# Substitutions in a nanobody against nicotinamide-nucleotide adenylyltransferase

The target, nicotinamide-nucleotide adenylyltransferase from Aeropyrum pernix: MKRLLVVGRFQPPHLGHLHTIKWALGRAEEVIVVVGSAQESYTLENPMTAGERVHALRLMLEELDDWCRRLMIAPVPDIAMNKVWVQYLKMLLPPFDGVVSGNELVLMLFEDMGLAALRPPMFRRGECSGTRIRRLMASGESGWEDCLHPQVRRYVEEIGLPERLRRLQEMR

The binder, a nanobody (VHH), in its starting form: QLQLVESGGGLVQAGGSMRLSCAASRNLNNAEMGWHRQAPGKQRELVAKIEDGETDYADSVKGRFTISRDNTKNTVYLQMNSLKVEDTAVYYCAALNPLGVIGYWGQGTQVTVSS

In silico complex, binder last:
């Protein structure tokens, strides 16, 4: 295929995301990493800004062969219209042939539009999910660090993401 | 089209228990699923959510409510214990993509807690 999407919030980017992106690069010439909910930041569910997420993704992905030619990172704001979400992506992104996702709702939306919908192998899903990583950070627990690429781990510590999440939890 | 159908609501005495079910017409095992509620005159609020075995709860229900999922039945449950009058609301099942943009909602089921 020419171009496939990998869609997520990347809050933070983790090794499961890296595995999915690498798997997608085996099936298309180019991959667009779509950073969703780009307007959201400083909440328990979306603690990082879109800029922070784009930077963390670059740190994680710059080790990949030919990453400048084969990867695009595109922040995309939300819309509140389920039926037009794929058409919205078509307005904002270069032409694409489909999506790579482990999320059945995302796959359904692409299939319903007649686009390719590919299920990647899941990497440590019960251990390294974004929801679990954020929960552990917010509680001050360990166990999230090995779910992150070393450069992403250093970056999230540098911007104080665990402390940010703890403060947001306290404001609940 | 994806359909979410809630069941199990009704009238219950304060201190009682109730279990809500949400059946999905398609496989949603890797999607974020959740329960929201809307009390009369109030905004809809998140009650509980589950993604890939990880759960989260609103502070007002923590320790009393449990969300769970049966992947073989495409069904999400909300076990509600120690019910209070303030838990009275219409309860909605929801499916969200990981972007938080796209939500599918059930029609809702009424839960009424009497004193």
């Amino acid at each position: 295929m020419k171009r496939l999407l990998v869609v997520g919030r990347f809050q933070p980017p983790h090794l499961g995301h890296l595995h999915t992106i690498k798997w997608a690069l085996g099936r298309a010439e180019e991959v667009i990493v779509v950073v969703g909910s780009a307007q959201e930041s400083y909440t328990l569910e979306n603690p990082m800004t879109a800029g922070e997420r784009v930077h963390a993704l670059r740190l994680m992905l710059e080790e990949l062969d030919d990453w400048c030619r084969r990867l695009m990172i595109a922040p995309v704001p939300d819309i509140a219209m389920n039926k037009v979400w794929v058409q919205y992506l078509k307005m904002l992104l270069p032409p694409f042939d489909g999506v790579v996702s482990g999320n059945e709702l995302v796959l359904m939306l692409f299939e319903d539009m007649g686009l390719a919908a590919l299920r990647p192998p899941m990497f440590r899903r019960g251990e390294c999910s974004g929801t679990r990583i954020r929960r552990l950070m917010a509680s001050g627990e360990s166990g999230w660090e090995d779910c992150l690429h070393p450069q992403v781990r250093r970056y999230v510590e540098e911007i104080g993401l665990p402390e940010r999440l703890r403060r947001l939890q306290e404001m609940r | 089209q994806l359909q979410l159908v809630e069941s199990g609501g009704g009238l219950v005495q304060a201190g009682g228990s109730m279990r809500l079910s949400c059946a999905a017409s398609r496989n949603l095992n890797n999607a974020e699923m959740g329960w929201h509620r809307q009390a009369p005159g109030k905004q809809r609020e998140l009650v509980a959510k589950i993604e890939d075995g990880e759960t989260d709860y609103a502070d007002s229900v923590k320790g009393r409510f449990t969300i769970s999922r049966d992947n073989t039945k495409n069904t999400v449950y909300l076990q509600m214990n120690s019910l209070k009058v303030e838990d009275t609301a219409v309860y909605y099942c929801a499916a969200l993509n990981p972007l938080g943009v796209i939500g599918y909602w059930g029609q809702g089921t009424q839960v009424t807690v009497s004193s």

All structures and binding outcomes here are computed predictions, and none comes from an assay. Residues are numbered sequentially along each chain, not by an antibody scheme.

The site spans helices and loops of the target and meets all three binding loops, or CDRs, of the nanobody. CDR1 lies along target E104, M108, E111 and R125. CDR2 faces a charged surface that includes target E45, R132, R135 and R172. CDR3 reaches target R9, G36 and S37, passes target D78 and N82, and rests against the nonpolar target residues L105, V106 and M108.

Each candidate is made from the best design so far, the incumbent, and is compared with it. Substitutions always refer to the binder.

## L96→F

Against the incumbent, the L96→F variant ties on predicted affinity. This CDR3 leucine only grazes target L105, and phenylalanine does the same. The larger ring apparently finds no additional surface to bury, and the starting design stays.

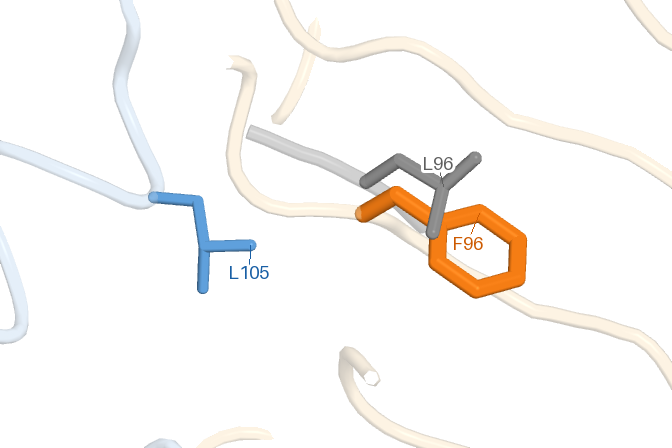
L96→F beside target L105, with the old side chain in gray, the new one in orange and the target residue in blue. Only one of the repeated predictions is pictured each time, with dashes for its possible hydrogen bonds; the text counts only contacts that most of the models share.

## I102→V and G103→V

Together, the CDR3 substitutions I102→V and G103→V make for a better predicted binder. The two positions trade roles at target N82. Beforehand, binder I102 lies against it while the backbone of G103 forms a hydrogen bond to it. Afterwards, V102 supplies the backbone bond and V103 the packing.

Binder V101 also settles against target N82, and binder N29 gains a backbone-to-backbone hydrogen bond with target E104, although binder L99 leaves target W85. Valine offers more surface and less backbone freedom than glycine, which may help, but this comparison cannot divide the credit. Both substitutions are carried forward.

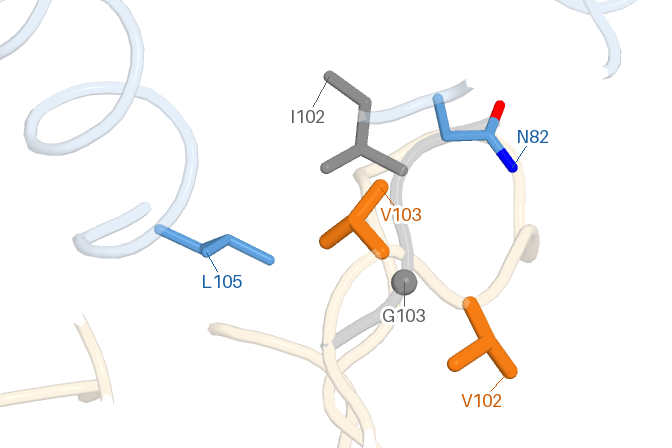
I102→V and G103→V near target N82 and L105, with the old binder laid onto the new pose.

## N30→H and L99→D

The prediction for N30→H with L99→D is a setback. In CDR1, histidine keeps contact with target R125 but exchanges the asparagine's hydrogen bond to the backbone of target G102 for bonds to target E104. Its neighbours shift too: binder A31 gains a backbone bond to that glutamate, while binder N27 and N29 lose their hold on it.

In CDR3, aspartate, like leucine, touches target G36 and hydrogen-bonds to target S37, but it brings a negative charge close to target D78. Repulsion is a plausible cost, though it cannot be separated from the CDR1 rearrangement. Neither substitution is kept.

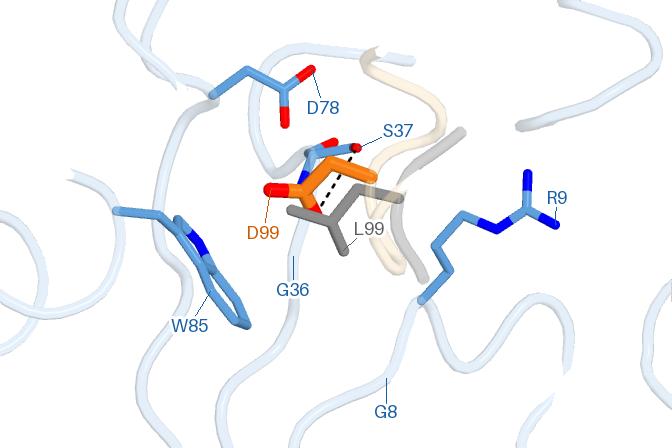
L99→D among target G8, R9, G36, S37, D78 and W85.

## N27→T and L96→F

Carrying N27→T and L96→F, the modelled complex appears far less stable than the incumbent's. Threonine in CDR1 rests on target E104 as asparagine does, and position 96 still only brushes target L105, so the contacts do not explain the loss. Suspicion falls on the threonine because L96→F alone is neutral, although that result comes from the starting design. The incumbent stands.

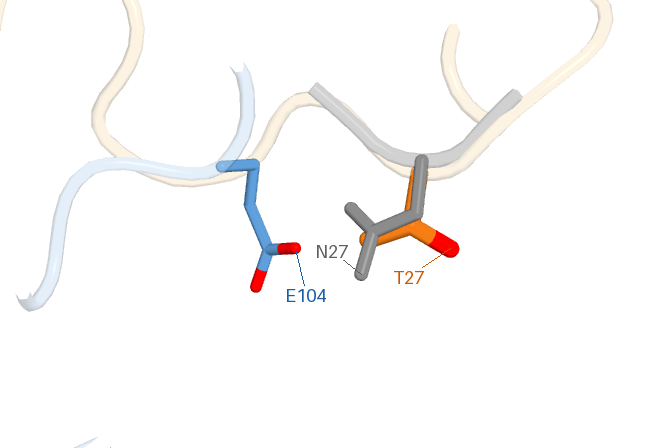
N27→T beside target E104.

## N27→G

The N27→G variant loses to the incumbent on predicted affinity. Without a side chain, position 27 hardly reaches target E104, and the backbone bond between binder N29 and that glutamate disappears. Packing alone may not be the issue, since the threonine candidate retains it and still fares badly. Asparagine perhaps supports a CDR1 shape that neither flexible glycine nor branched threonine reproduces. N27 is retained.

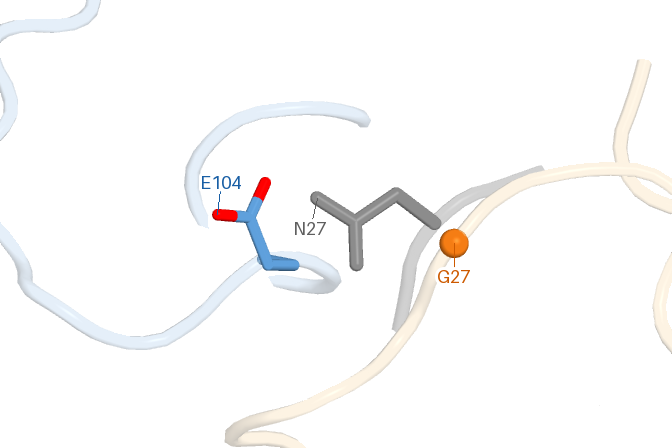
N27→G beside target E104.

## V101→K

Against this target, V101→K is expected to make a better binder. Valine at this CDR3 position leans on target N82. Lysine preserves that contact and extends to target D78, packing against it and forming a salt bridge. Elsewhere, binder N30 gains a backbone bond to target R125, and binder V103 slips off target N82.

The likely benefit is that lysine suits both neighbours, offering a hydrocarbon stem for packing and a positive tip for the carboxylate. This candidate becomes the incumbent.

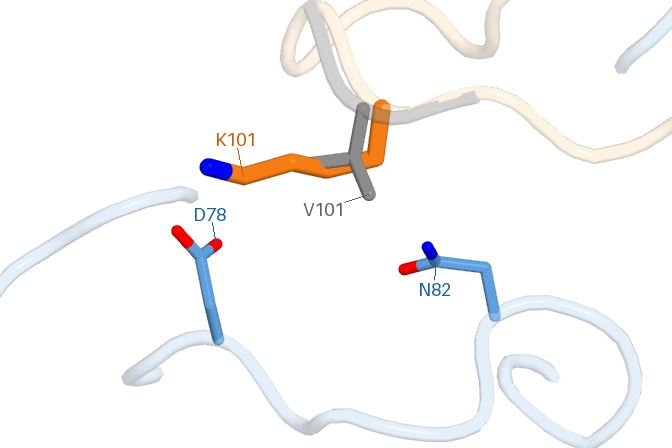
V101→K with target D78 and N82.

## R26→S and K101→N

For R26→S with K101→N, the computed result is a large setback. Binder R26 in CDR1 lies across target M108 and pairs with target E111 and D112, whereas the short serine scarcely meets the methionine and forms no salt bridge. At position 101, asparagine offers a hydrogen bond to target D78 in place of lysine's ion pair and packing. Binder N27 and N29 also disengage from target E104.

Each substitution removes a positive charge facing acidic residues, so either could account for much of the loss. Both are discarded.

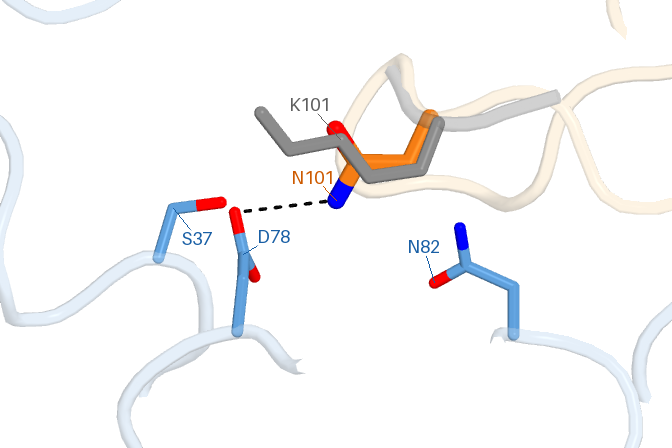
K101→N near target S37, D78 and N82.

## T55→D

With T55→D, the modelled complex appears about as stable as the incumbent's. Neither threonine nor aspartate makes a lasting target contact from this CDR2 position. Although the loop faces several arginines, the added negative charge seems to find no partner. T55 remains.

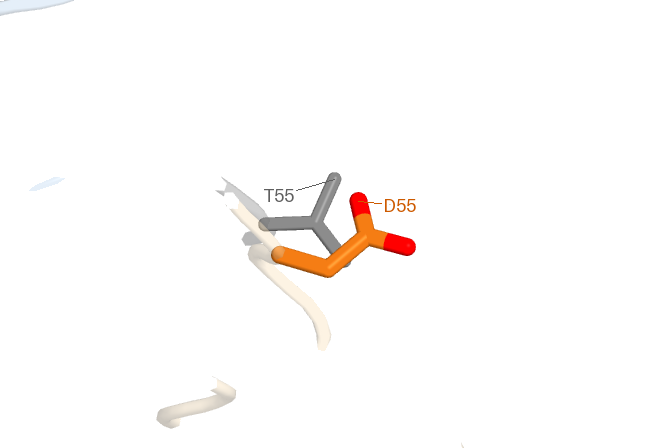
T55→D, with no target residue close enough to be drawn.

## Y57→N

The Y57→N variant roughly matches the incumbent in predicted affinity. The CDR2 tyrosine has only glancing contact with target R172, while asparagine bonds to it through the binder backbone. Binder D52 also comes to rest on target S129. These additions bring no evident net benefit, and Y57 stays.

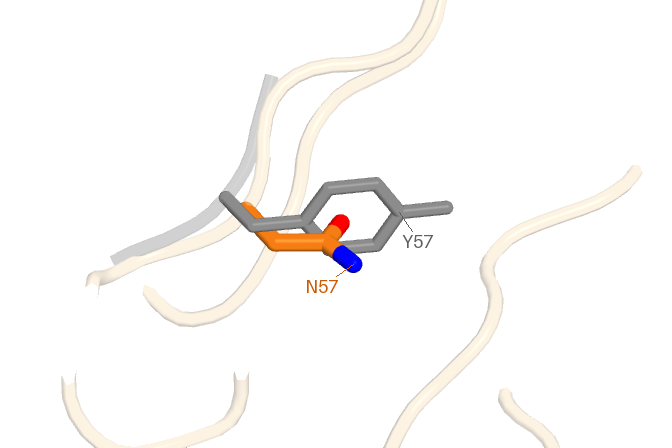
Y57→N, shown without any target residue.

## E54→D

The substitution E54→D makes for a worse predicted binder. Glutamate in CDR2 lies along target T131, R132 and R135 and forms a salt bridge with the last. Aspartate keeps the bridge and adds a hydrogen bond to target S129, but no longer packs against target R135. In CDR3, contact with target N82 passes from binder K101 to V103.

As the charge is unchanged, glutamate's extra methylene probably matters, letting it lie alongside the arginine as well as pair with it. E54 is retained.

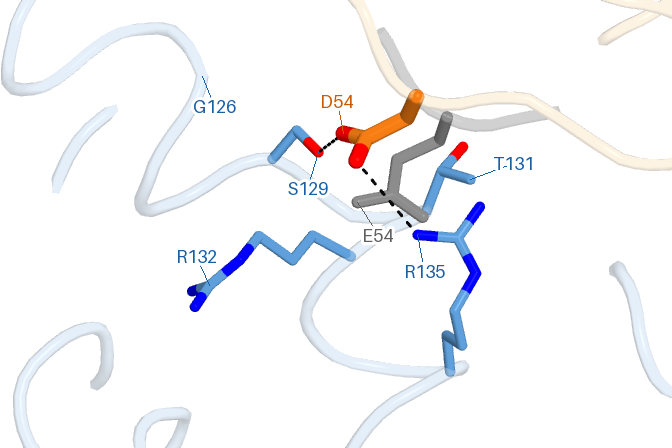
E54→D among target G126, S129, T131, R132 and R135.

## E32→D

The prediction for E32→D is an improvement. Glutamate at this CDR1 position has no persistent target contact, and aspartate merely skims target N103, so direct contact explains little.

The larger changes lie elsewhere. Binder E51 gains a salt bridge with target R9, though it also nears the like-charged target E45, and binder D52 settles on target S129. Meanwhile, binder N29 loses its backbone bond with target E104, and binder N30 loses hydrogen bonds to target G102 and R125. The shorter side chain may let the loops seat differently, trading CDR1 contacts for CDR2 contacts. D32 is carried forward.

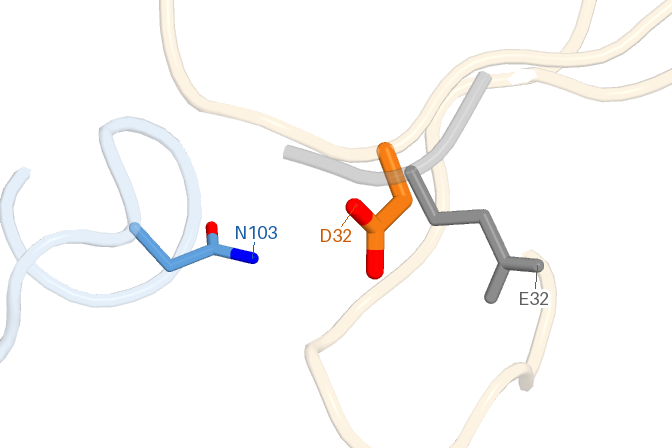
E32→D beside target N103.

## V103→G

Carrying V103→G, the complex is predicted to be far less stable than the incumbent's. Binder V103 by now nestles against target N82, K83 and L105, and glycine holds none of them. Binder L28 also leaves target L105, and the backbone bonds from binder T55 to target R135 and from binder P98 to target R9 are lost.

This reversal isolates one half of the earlier double substitution. In the present setting, valine at 103 matters in its own right, probably by filling space and steadying CDR3. It stays.

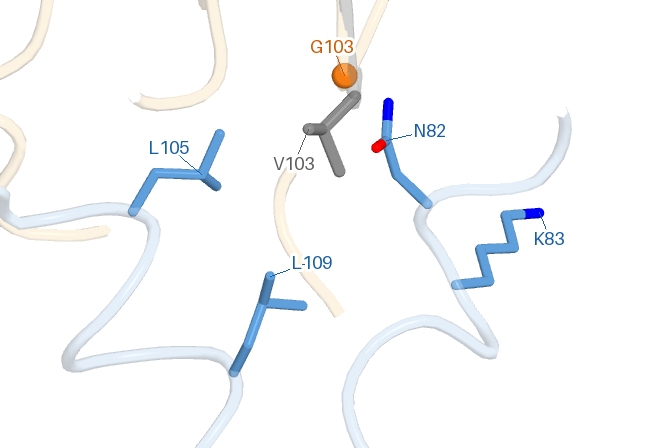
V103→G near target N82, K83, L105 and L109.

## D52→K and K101→E

Against the incumbent, the variant with D52→K and K101→E loses heavily on predicted affinity. Binder D52 fits against target S129 and T131 and hydrogen-bonds to the threonine, while lysine there finds no stable contact. Glutamate at 101 touches target D78 but replaces a salt bridge with a meeting of like charges. Binder T55 also loses its backbone bond to target R135.

Both charge reversals look unfavorable, and their shares of the loss are unknown. Neither is adopted.

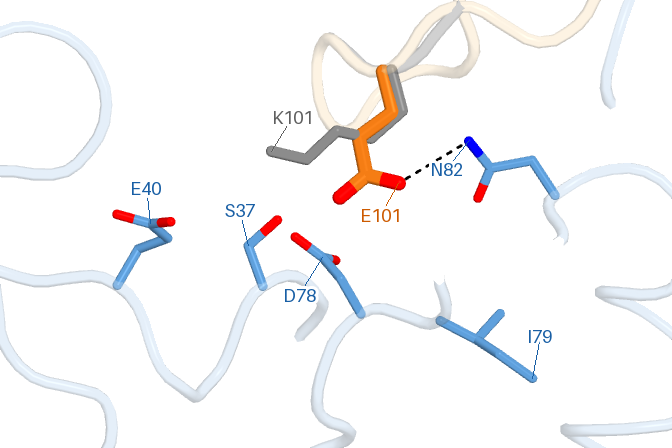
K101→E among target S37, E40, D78, I79 and N82.

## L99→I

The substitution L99→I is expected to make a much worse binder. Both isomers sit against target G8, R9 and G36, so their direct partners do not explain the difference. Around them, binder E51 gains a salt bridge with target R134, and binder P98 and K101 gain packing against target V7 and D78, respectively. However, binder P98 and T55 lose their backbone bonds to target R9 and R135.

Isoleucine branches closer to the backbone than leucine and may distort the seating of the loop. L99 is retained.

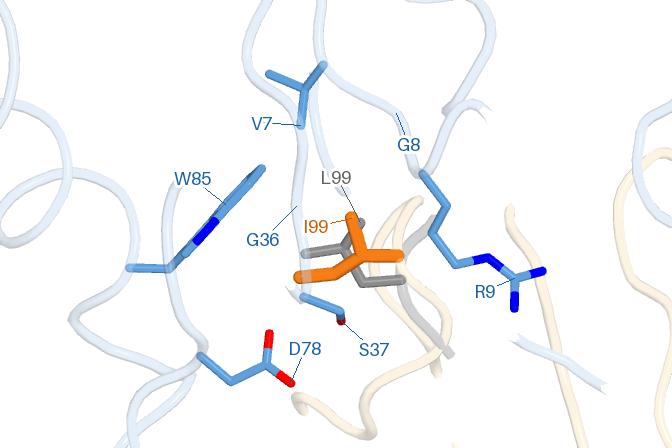
L99→I among target V7, G8, R9, G36, S37, D78 and W85.

## D32→T and Y104→T

For D32→T with Y104→T, the computed outcome is a large setback. Position 32 stays in marginal contact with target N103. Binder Y104 in CDR3, however, covers target K83, L105 and M108, and threonine keeps no steady contact there. Among other shifts, binder D52 and T55 lose hydrogen bonds to target T131 and R135, while binder N30 regains its bond to target G102.

Loss of the broad aromatic surface is the most visible explanation, but position 32 has already mattered with little direct contact, so it may share the blame. The incumbent stands.

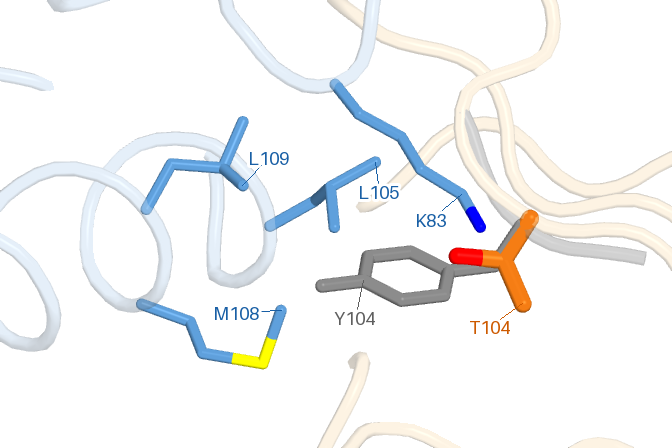
Y104→T near target K83, L105, M108 and L109.

## The design with E32→D, V101→K, I102→V and G103→V

The best design overall: QLQLVESGGGLVQAGGSMRLSCAASRNLNNADMGWHRQAPGKQRELVAKIEDGETDYADSVKGRFTISRDNTKNTVYLQMNSLKVEDTAVYYCAALNPLGKVVYWGQGTQVTVSS

With these four substitutions, it is predicted to bind far better than the starting nanobody, and its interface is modelled with confidence.

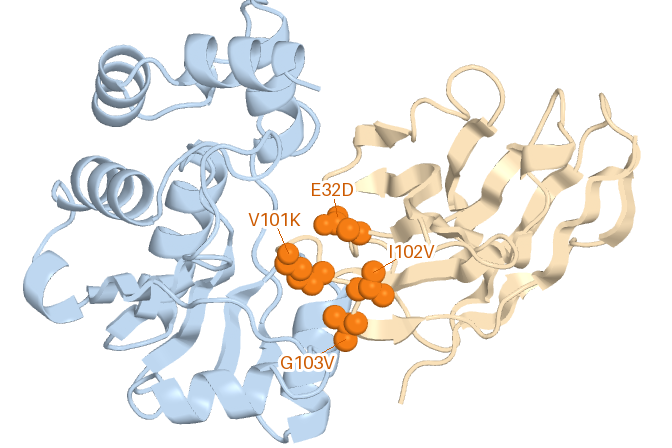
The whole final complex, with the target in pale blue, the binder in pale orange and the side chains that differ from the start as orange spheres.

## What this target wants from a binder

In CDR3, the predictions favor shaped nonpolar packing beside a well-placed positive charge. Leucine at 99 fits against target G8, R9 and G36, and lysine at 101 pairs with target D78. Valine at 103 and, less certainly, tyrosine at 104 cover the surface around target K83 and L105. Binder P98 and V102 add backbone bonds to target R9 and N82.

In CDR2, the favored design presents acidic side chains: E51 to target R9, D52 to target T131, and E54 to target R135, where glutamate is preferred to aspartate. In CDR1, the predictions favor asparagine at 27 and aspartate over glutamate at 32. Arginine at 26 appears to suit target M108 and D112, although it is changed only as part of a pair.

The predictions argue against glycine at binder positions 27 and 103 and against isoleucine at 99. Paired substitutions also caution against acids near target D78, lysine at 52, threonine at 27, and small side chains at 26 or 104. The single changes tried at 55, 57 and 96, all at the margin of the interface, offer no predicted gain.